A binder for the phage head-tail adaptor from Pseudomonadota faces a mixed chemical problem. The site combines helices, strands and loops, and its nonpolar side chains lie among acidic and basic ones. Burying a greasy surface is generally favorable, but taking water away from a polar group is costly unless a new partner replaces it. One small protein has to manage both.

The target sequence is: MTVFAAAMDRIYANPSMAVAAVWISAATSAERPIRVIRRAPDRITEFGAGRFVSDTMMVDVRLSDLPDPRPGDLIVIGSDSFTIQGEPLRDRERLIWTLDLRPS

The starting design, a minibinder of 76 residues, is: QEFSEDFKELLEFLIGAFIDALEALAEVVEEFSGKELSEEDERQLRVLRSILIYILARRGDKRSIKIIERLIRNNQ

Predicted complex (target, then binder):
Amino acid sequence: MTVFAAAMDRIYANPSMAVAAVWISAATSAERPIRVIRRAPDRITEFGAGRFVSDTMMVDVRLSDLPDPRPGDLIVIGSDSFTIQGEPLRDRERLIWTLDLRPS
Amino acid sequence: QEFSEDFKELLEFLIGAFIDALEALAEVVEEFSGKELSEEDERQLRVLRSILIYILARRGDKRSIKIIERLIRNNQ
Repeated sequence: MTVFAAAMDRIYANPSMAVAAVWISAATSAERPIRVIRRAPDRITEFGAGRFVSDTMMVDVRLSDLPDPRPGDLIVIGSDSFTIQGEPLRDRERLIWTLDLRPS
Repeated sequence: QEFSEDFKELLEFLIGAFIDALEALAEVVEEFSGKELSEEDERQLRVLRSILIYILARRGDKRSIKIIERLIRNNQ
């Protein structure tokens, strides 16, 4: 295990940084417990432009935890259910999926 | 620039991290500091230590300073 991999393990295991979620395949109904990191919207860098706070959010999940997320799949966090919008984005250098979530 | 661009993005994300999470990452540094490491792992350890010290110094509170002191003491 490399130093960066150990750091990423600790980040995703930390309850103050990552949250438990369940991925549900729209195609197969398969369920998988995962851990995701919510990316905060950048509310403090807007200079007064018409930036809006949306019901959508972005989350990161490791490829090793979720190999094949697809548009339309569900992500459940606590009692809240979200649908993956559009194609998941893959960070080629960090092996992380970034998921665009909308409330369902 | 001492870091890849992807690790710089991680750094910016970590700036807002809770102090408990920063302490957990300092424990990773301490864990690897006593080991015989490959050249790449030694480089990664130096990068992680530098990022953590930078973030903790920027926070500047008592707990952050104590964690910095641990990181420096462990590195001799």

All structures and shifts in binding described here come from computational prediction, and none was measured in a laboratory. Each candidate is made from the best design so far, called the template, and is compared with it. Changes always refer to binder positions.

We begin with D6N, which is predicted to bind more weakly than the starting design. The change turns a carboxylate in a binder loop into an amide, keeping the shape while removing the charge. Neither design can be placed reliably on the target, so there are no contacts to explain the loss. The template keeps Asp6.

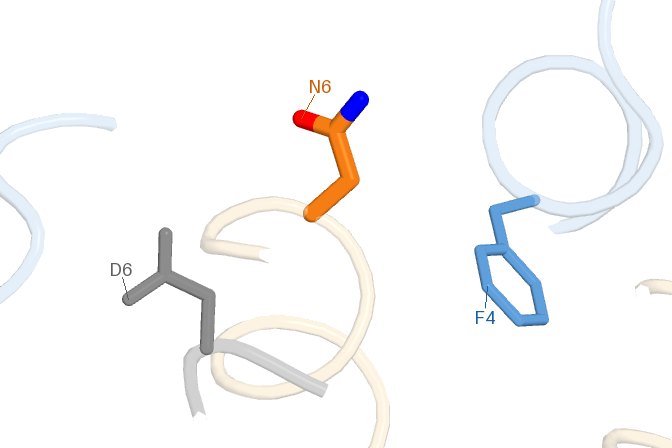
D6N beside target Phe4, with the old binder laid onto the new pose; in the close-ups the old side chain is gray, the new one orange and target residues blue. These views use one predicted model apiece and draw its polar contacts as dashes; a bond that most other predictions lack is treated as absent in the text.

The next candidate, E9A+E27K, also weakens predicted binding. It removes an acid from binder helix 1 and reverses a charge in helix 2, making the binder more positive overall. Its position on the target is uncertain, and because the two changes arrive together we cannot assign the loss to either. Neither is kept.

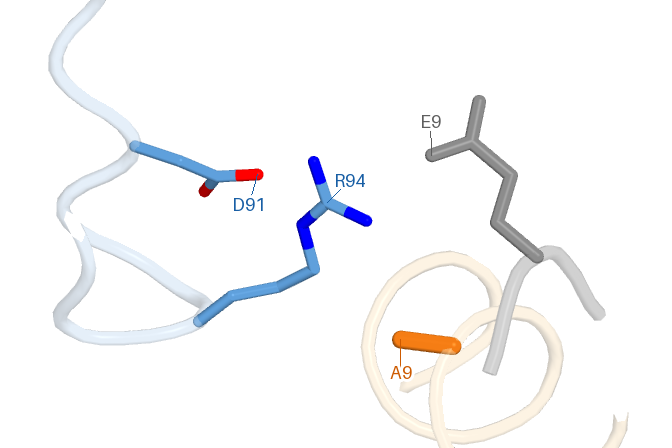
The E9A change, with target Asp91 and Arg94.

With L48F, in helix 3, the design is again expected to bind more weakly. Phenylalanine is nonpolar like leucine, but it replaces a branched chain with a larger, flat ring. Shape could be the difficulty, although without a dependable model of the complex that remains a guess.

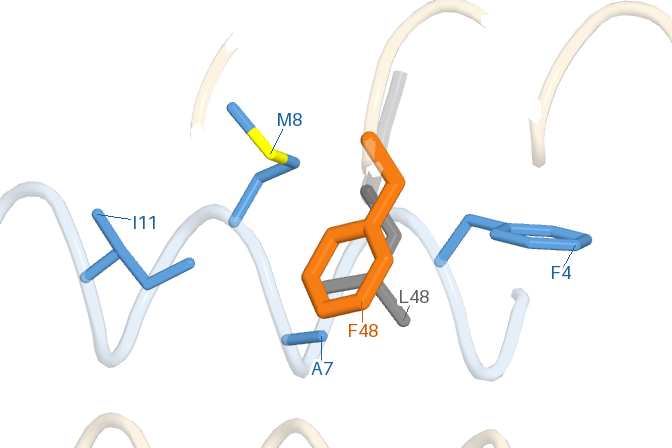
L48F with target Phe4, Ala7, Met8 and Ile11, the old binder laid onto the new pose.

L14I, in helix 1, lowers predicted affinity as well. Isoleucine has the same atoms as leucine but branches closer to the backbone, which helices generally tolerate less well. No trustworthy contacts are available to show whether that matters here, and binder Leu14 stays.

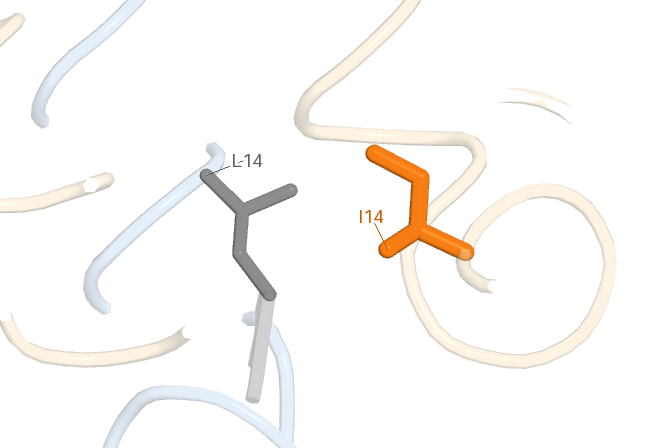
L14I, with the old binder laid onto the new pose and no target residue near enough to draw.

E27R is predicted to bind more weakly too. This time the charge reversal in helix 2 comes alone, so the loss belongs to binder position 27. Both candidates with a base here have lost ground, which suggests that positive charge is unwelcome, but the binding geometry is still unresolved. The starting design remains the template.

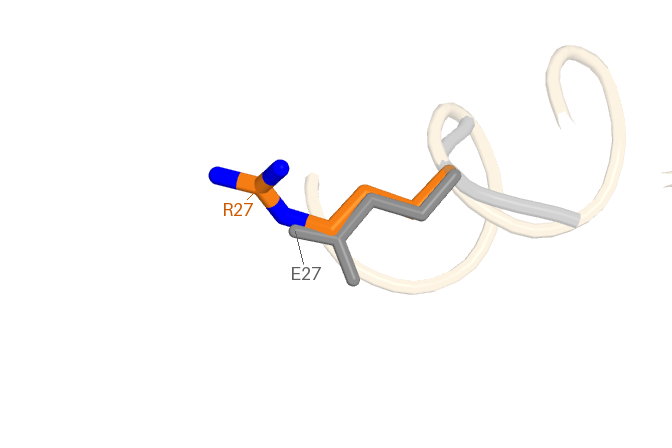
E27R, with the old binder superimposed on the new pose and no target residue within drawing range.

L10I, in helix 1, is predicted to bind more tightly, and the binder now takes up a well-defined position on the target. Its new Ile10 only grazes target Glu93, too little contact to explain the gain. Perhaps the different branching alters how the helix settles against its neighbors. L10I is carried forward, giving us a template whose contacts we can read.

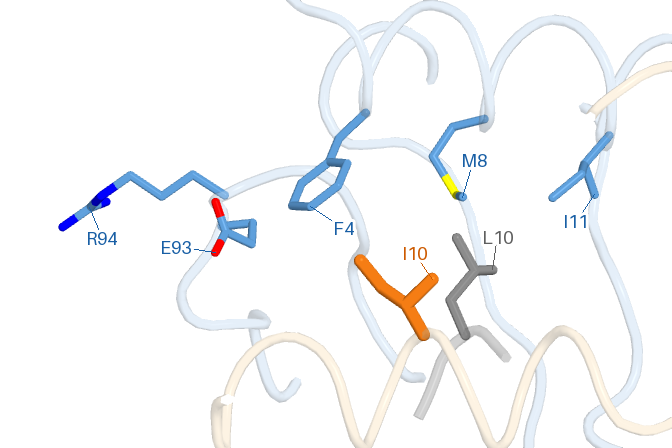
L10I with target Phe4, Met8, Ile11, Glu93 and Arg94.

On this new template, F7G gives weaker predicted binding. Binder Phe7 sits in the loop before helix 1 and rests against target Phe4. Glycine removes the whole ring and loosens the backbone, and the candidate no longer has a clear placement. The likely lesson is that this aromatic contact helps seat the binder, though added flexibility may contribute to the loss.

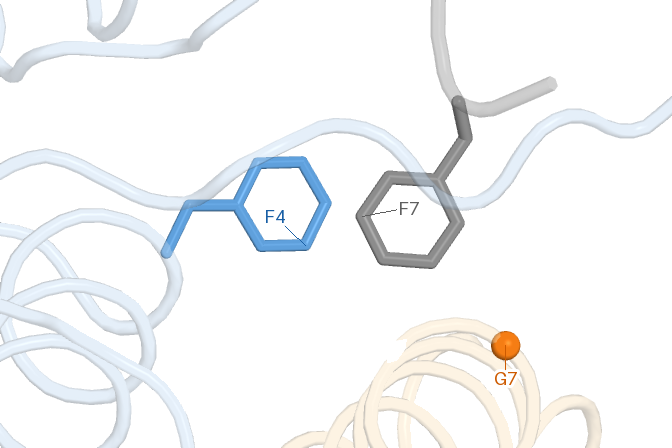
F7G and target Phe4, with the candidate laid onto the template's pose.

One position earlier, D6G is also expected to bind more weakly. In the template, binder Asp6 lies against target Arg92 and Glu93, forming a salt bridge with the first while sitting close to the like charge of the second. Glycine gives up both the attraction and the repulsion, and the modelled complex becomes uncertain. In this background, the aspartate seems to be worth more than it costs.

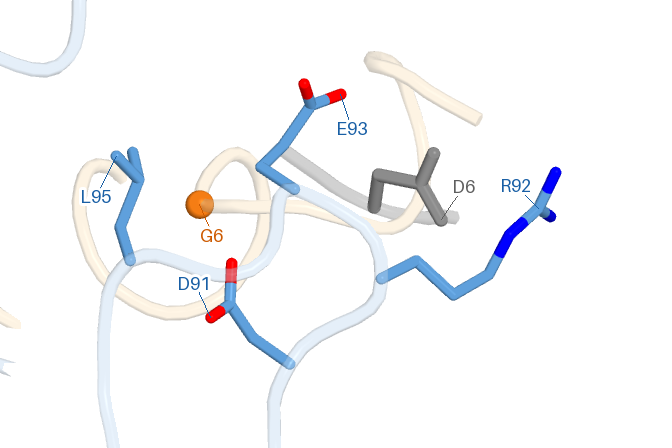
D6G laid onto the template's pose, with target Asp91, Arg92, Glu93 and Leu95.

E40R, in helix 3, weakens predicted binding. Binder Glu40 lies near target Glu93, so simple electrostatics would suggest that an arginine could turn repulsion into attraction. Instead the binder loses its defined position. The contacts do not explain this result, and they remind us that two nearby acids do not guarantee a useful place for a base.

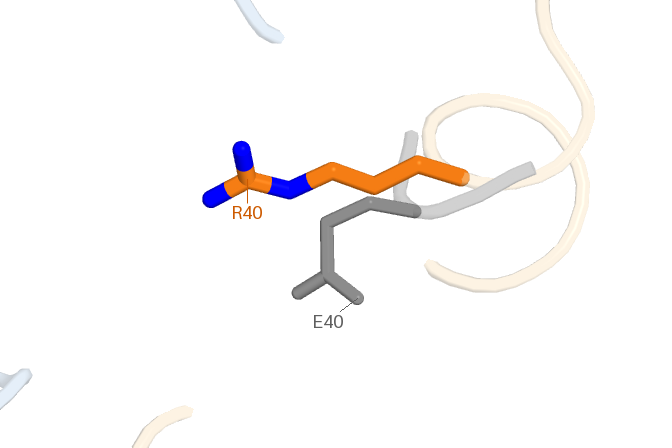
E40R, with no target residue close enough to be shown.

The candidate Q44A is predicted to bind much more weakly. Binder Gln44, in helix 3, lies against target Val3 and Phe4 and hydrogen bonds to their backbone. Alanine has neither the reach nor the amide to do this, and no reliable complex emerges. Hydrogen bonds demand particular distances and angles, so these probably help hold the two proteins in register.

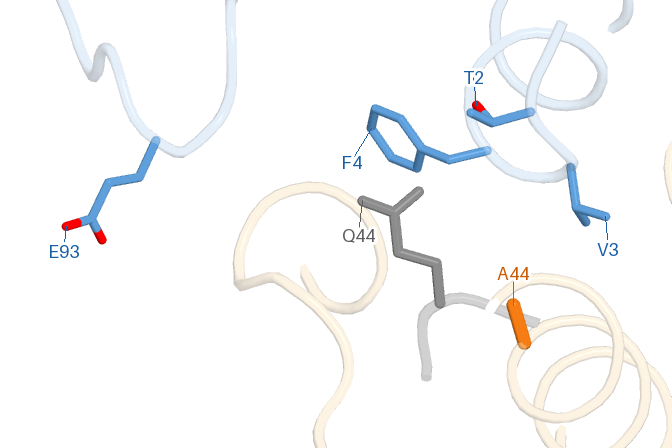
Q44A with target Thr2, Val3, Phe4 and Glu93.

Q44F likewise brings a large drop in predicted affinity. Phenylalanine offers ample nonpolar surface for target Val3 and Phe4, but its ring cannot replace the hydrogen bonds to their backbone, and the placement is again uncertain. Since both a small and a large nonpolar side chain fare badly, we can infer that the amide of binder Gln44, at its particular reach, is what counts.

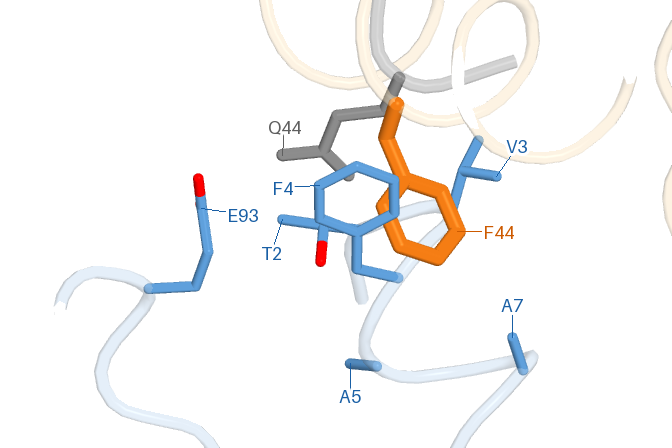
Q44F laid onto the template's pose, with target residues including Thr2, Val3, Phe4 and Ala7.

With F32S, the design is expected to bind far more weakly. Binder Phe32 extends from helix 2 to cover target Val3 and Ala6. Serine is small and polar, a poor partner for those hydrocarbon side chains, and the candidate finds no convincing position. The ring probably shields this patch from water, and it may support the binder's own fold as well.

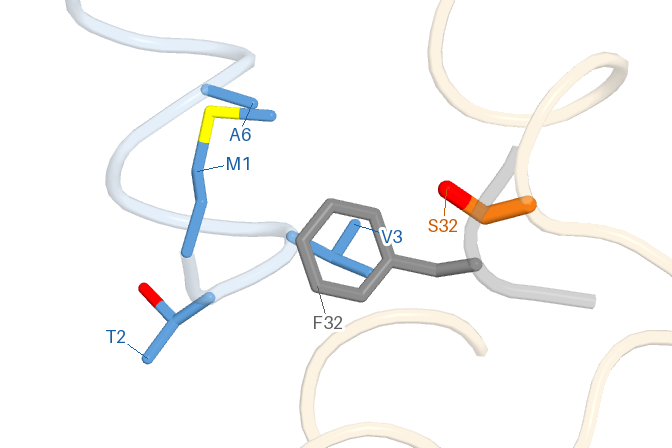
F32S with target Met1, Thr2, Val3 and Ala6.

E27D+R43V is predicted to bind more weakly. The template has a salt bridge at each position, from binder Glu27 to target Arg10 and from binder Arg43 to target Glu93. Aspartate keeps the charge but is one carbon shorter, while valine removes the charge and is less comfortable in a helix. The resulting complex is poorly defined, and either change, or both, could be responsible.

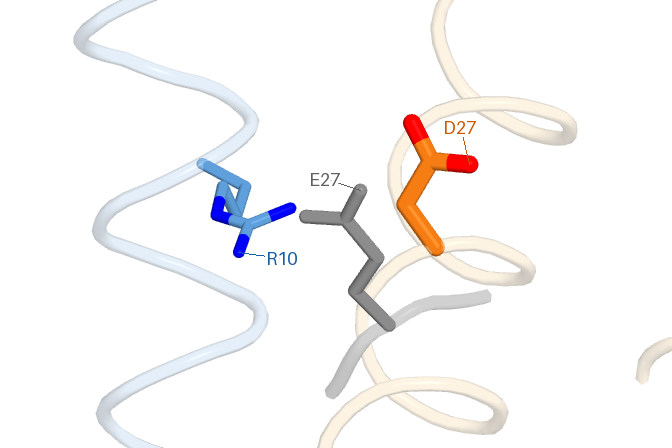
The E27D change beside target Arg10.

Predicted binding becomes much weaker with L48Y. Binder Leu48 makes only light contact with target Val3, Phe4 and Ala7, yet tyrosine in its place leaves the binder without a stable predicted position. Recall that phenylalanine also lost ground here, on the starting design. Together the two suggest that an aromatic ring fits poorly, so light contact should not be read as spare room.

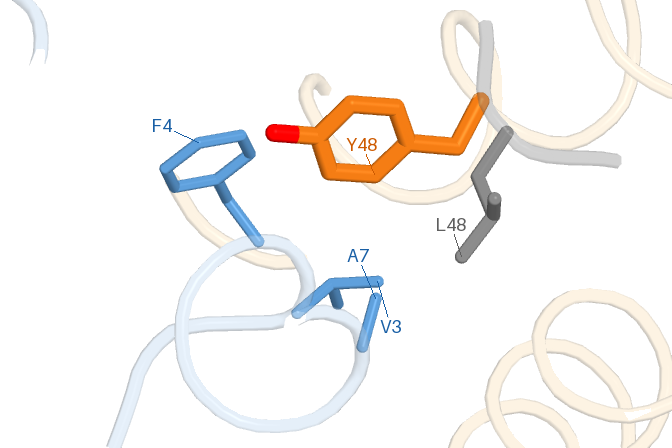
L48Y with target Val3, Phe4 and Ala7.

The pair D6G+F18D is predicted to bind more tightly. Binder Gly6 gives up the salt bridge to target Arg92 and merely brushes Glu93. In the loop after helix 1, binder Phe18 had rested on target Ser16 and Met17, whereas Asp18 hydrogen bonds to target Asn14 and Ser16. Elsewhere, binder Leu45 comes into contact with target Val3.

Because D6G alone was unfavorable on the same template, the comparison points to F18D as the helpful change, plausibly because a carboxylate suits this polar target loop better than a ring does. F18D is not tested alone, however, so its benefit might depend on the glycine. Both changes enter the template.

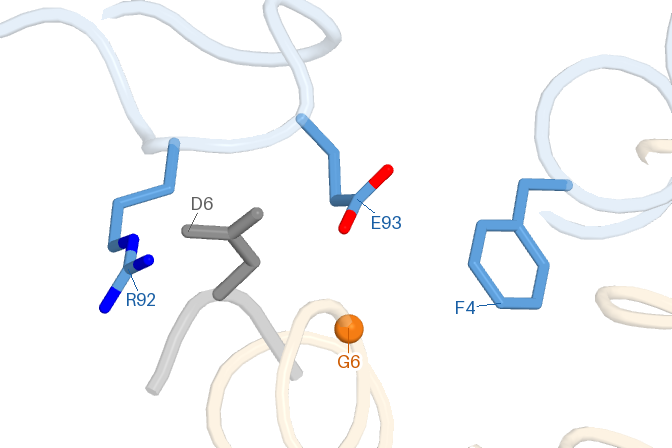
The D6G change of D6G+F18D, with target Phe4, Arg92 and Glu93.

D41N, in helix 3, tightens predicted binding further. Binder Asp41 already touches target Val3 and hydrogen bonds to its backbone. Asn41 keeps both interactions and adds contact with target Thr2. A neutral amide is cheaper to withdraw from water than a carboxylate and can donate as well as accept hydrogen bonds, which may suit a position so close to a nonpolar side chain. The change is kept.

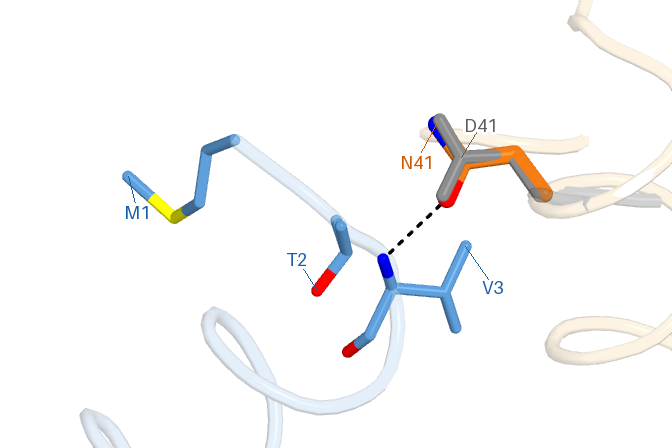
D41N with target Met1, Thr2 and Val3.

F13Y, in helix 1, is also expected to bind more tightly. Binder Phe13 nestles among target Met8, Ile11, Ile37 and Asp60. Tyrosine preserves those contacts and adds hydrogen bonds to target Tyr12 and Asp60, so its hydroxyl appears to satisfy polar groups at the edge of a greasy surface. The interface adjusts elsewhere too: binder Phe7 gains contact with target Met8, Asp91 and Glu93, while binder Asp18 loses its hydrogen bond to target Asn14. The gain may therefore reflect some reseating as well as the new bonds. Tyr13 joins the template.

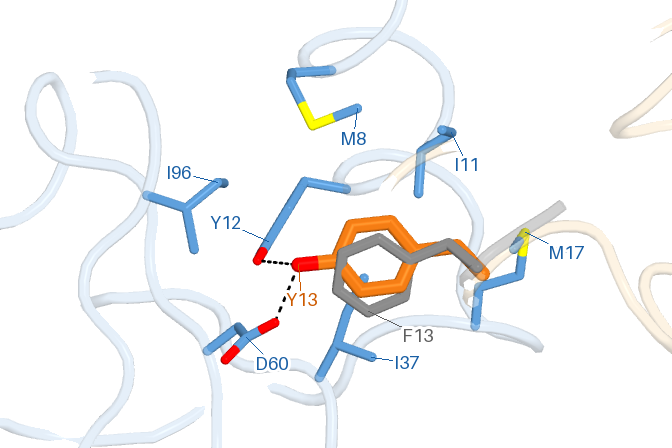
F13Y with target Met8, Ile11, Tyr12, Met17, Ile37, Asp60 and Ile96.

K8I+L25K is predicted to bind far more weakly. Binder Lys8, in helix 1, sits near the like charge of target Arg39, and isoleucine would remove that repulsion. Binder Leu25, in helix 2, lies against target Ala7, Arg10 and Ile11, so lysine there would bring a positive charge onto a largely nonpolar patch beside an arginine. That makes L25K the likelier cause, but the candidate cannot be placed with confidence and the changes are not separated. Both are discarded.

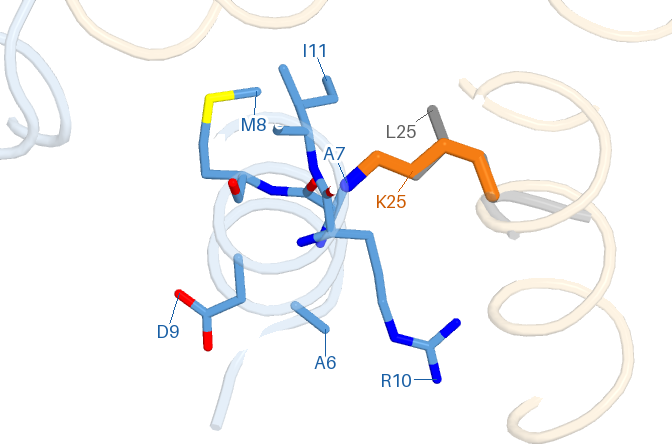
L25K laid onto the template's pose, with target residues including Ala7, Arg10 and Ile11.

The best design overall is therefore D6G+L10I+F13Y+F18D+D41N. It is predicted to bind far more tightly than the starting design, and its interface is modelled with confidence.

Its sequence is: QEFSEGFKEILEYLIGADIDALEALAEVVEEFSGKELSEENERQLRVLRSILIYILARRGDKRSIKIIERLIRNNQ

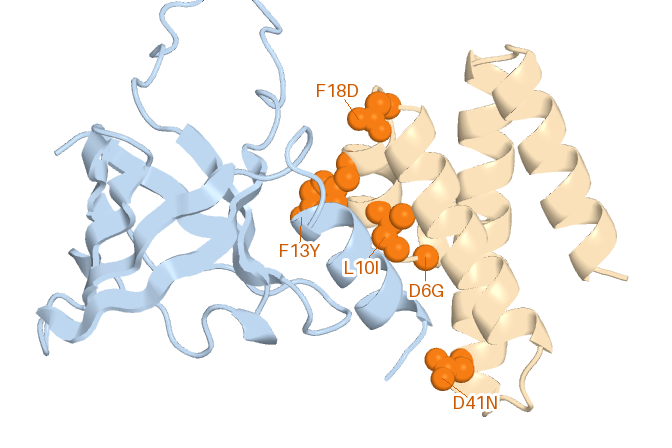
The whole final complex, with the target pale blue, the binder pale orange and the side chains that differ from the start as orange spheres.

What the predictions favor against this target is, first, nonpolar cover for its N-terminal helix. Binder Phe7 and Ile10 meet target Phe4 and Met8, binder Phe32 covers target Val3 and Ala6, and binder Leu25 lies over target Ala7 and Ile11. The preferred side chains are aromatic rings at binder positions 7 and 32, isoleucine at 10, and leucine at 14, 48 and probably 25.

Second, they favor well-placed hydrogen bonds around that cover. Neutral amides at binder positions 41 and 44 engage the target backbone at Val3, with Gln44 also reaching that of Phe4. Tyrosine at binder position 13 combines ring packing with bonds to target Tyr12 and Asp60, and aspartate at 18, tested only alongside glycine at 6, bonds to target Ser16. Salt bridges complete the final model, joining binder Glu9 and Glu12 to target Arg39 and binder Arg43 to target Glu93, although their separate contributions are untested.

The predictions argue against stripping the rings from binder positions 7 and 32, putting a ring at 48, replacing the amide at 44 with a nonpolar group, or introducing positive charge at 27, 40 and probably 25. They also counsel caution with nearby like charges, since removing an apparent repulsion does not reliably tighten predicted binding at this site.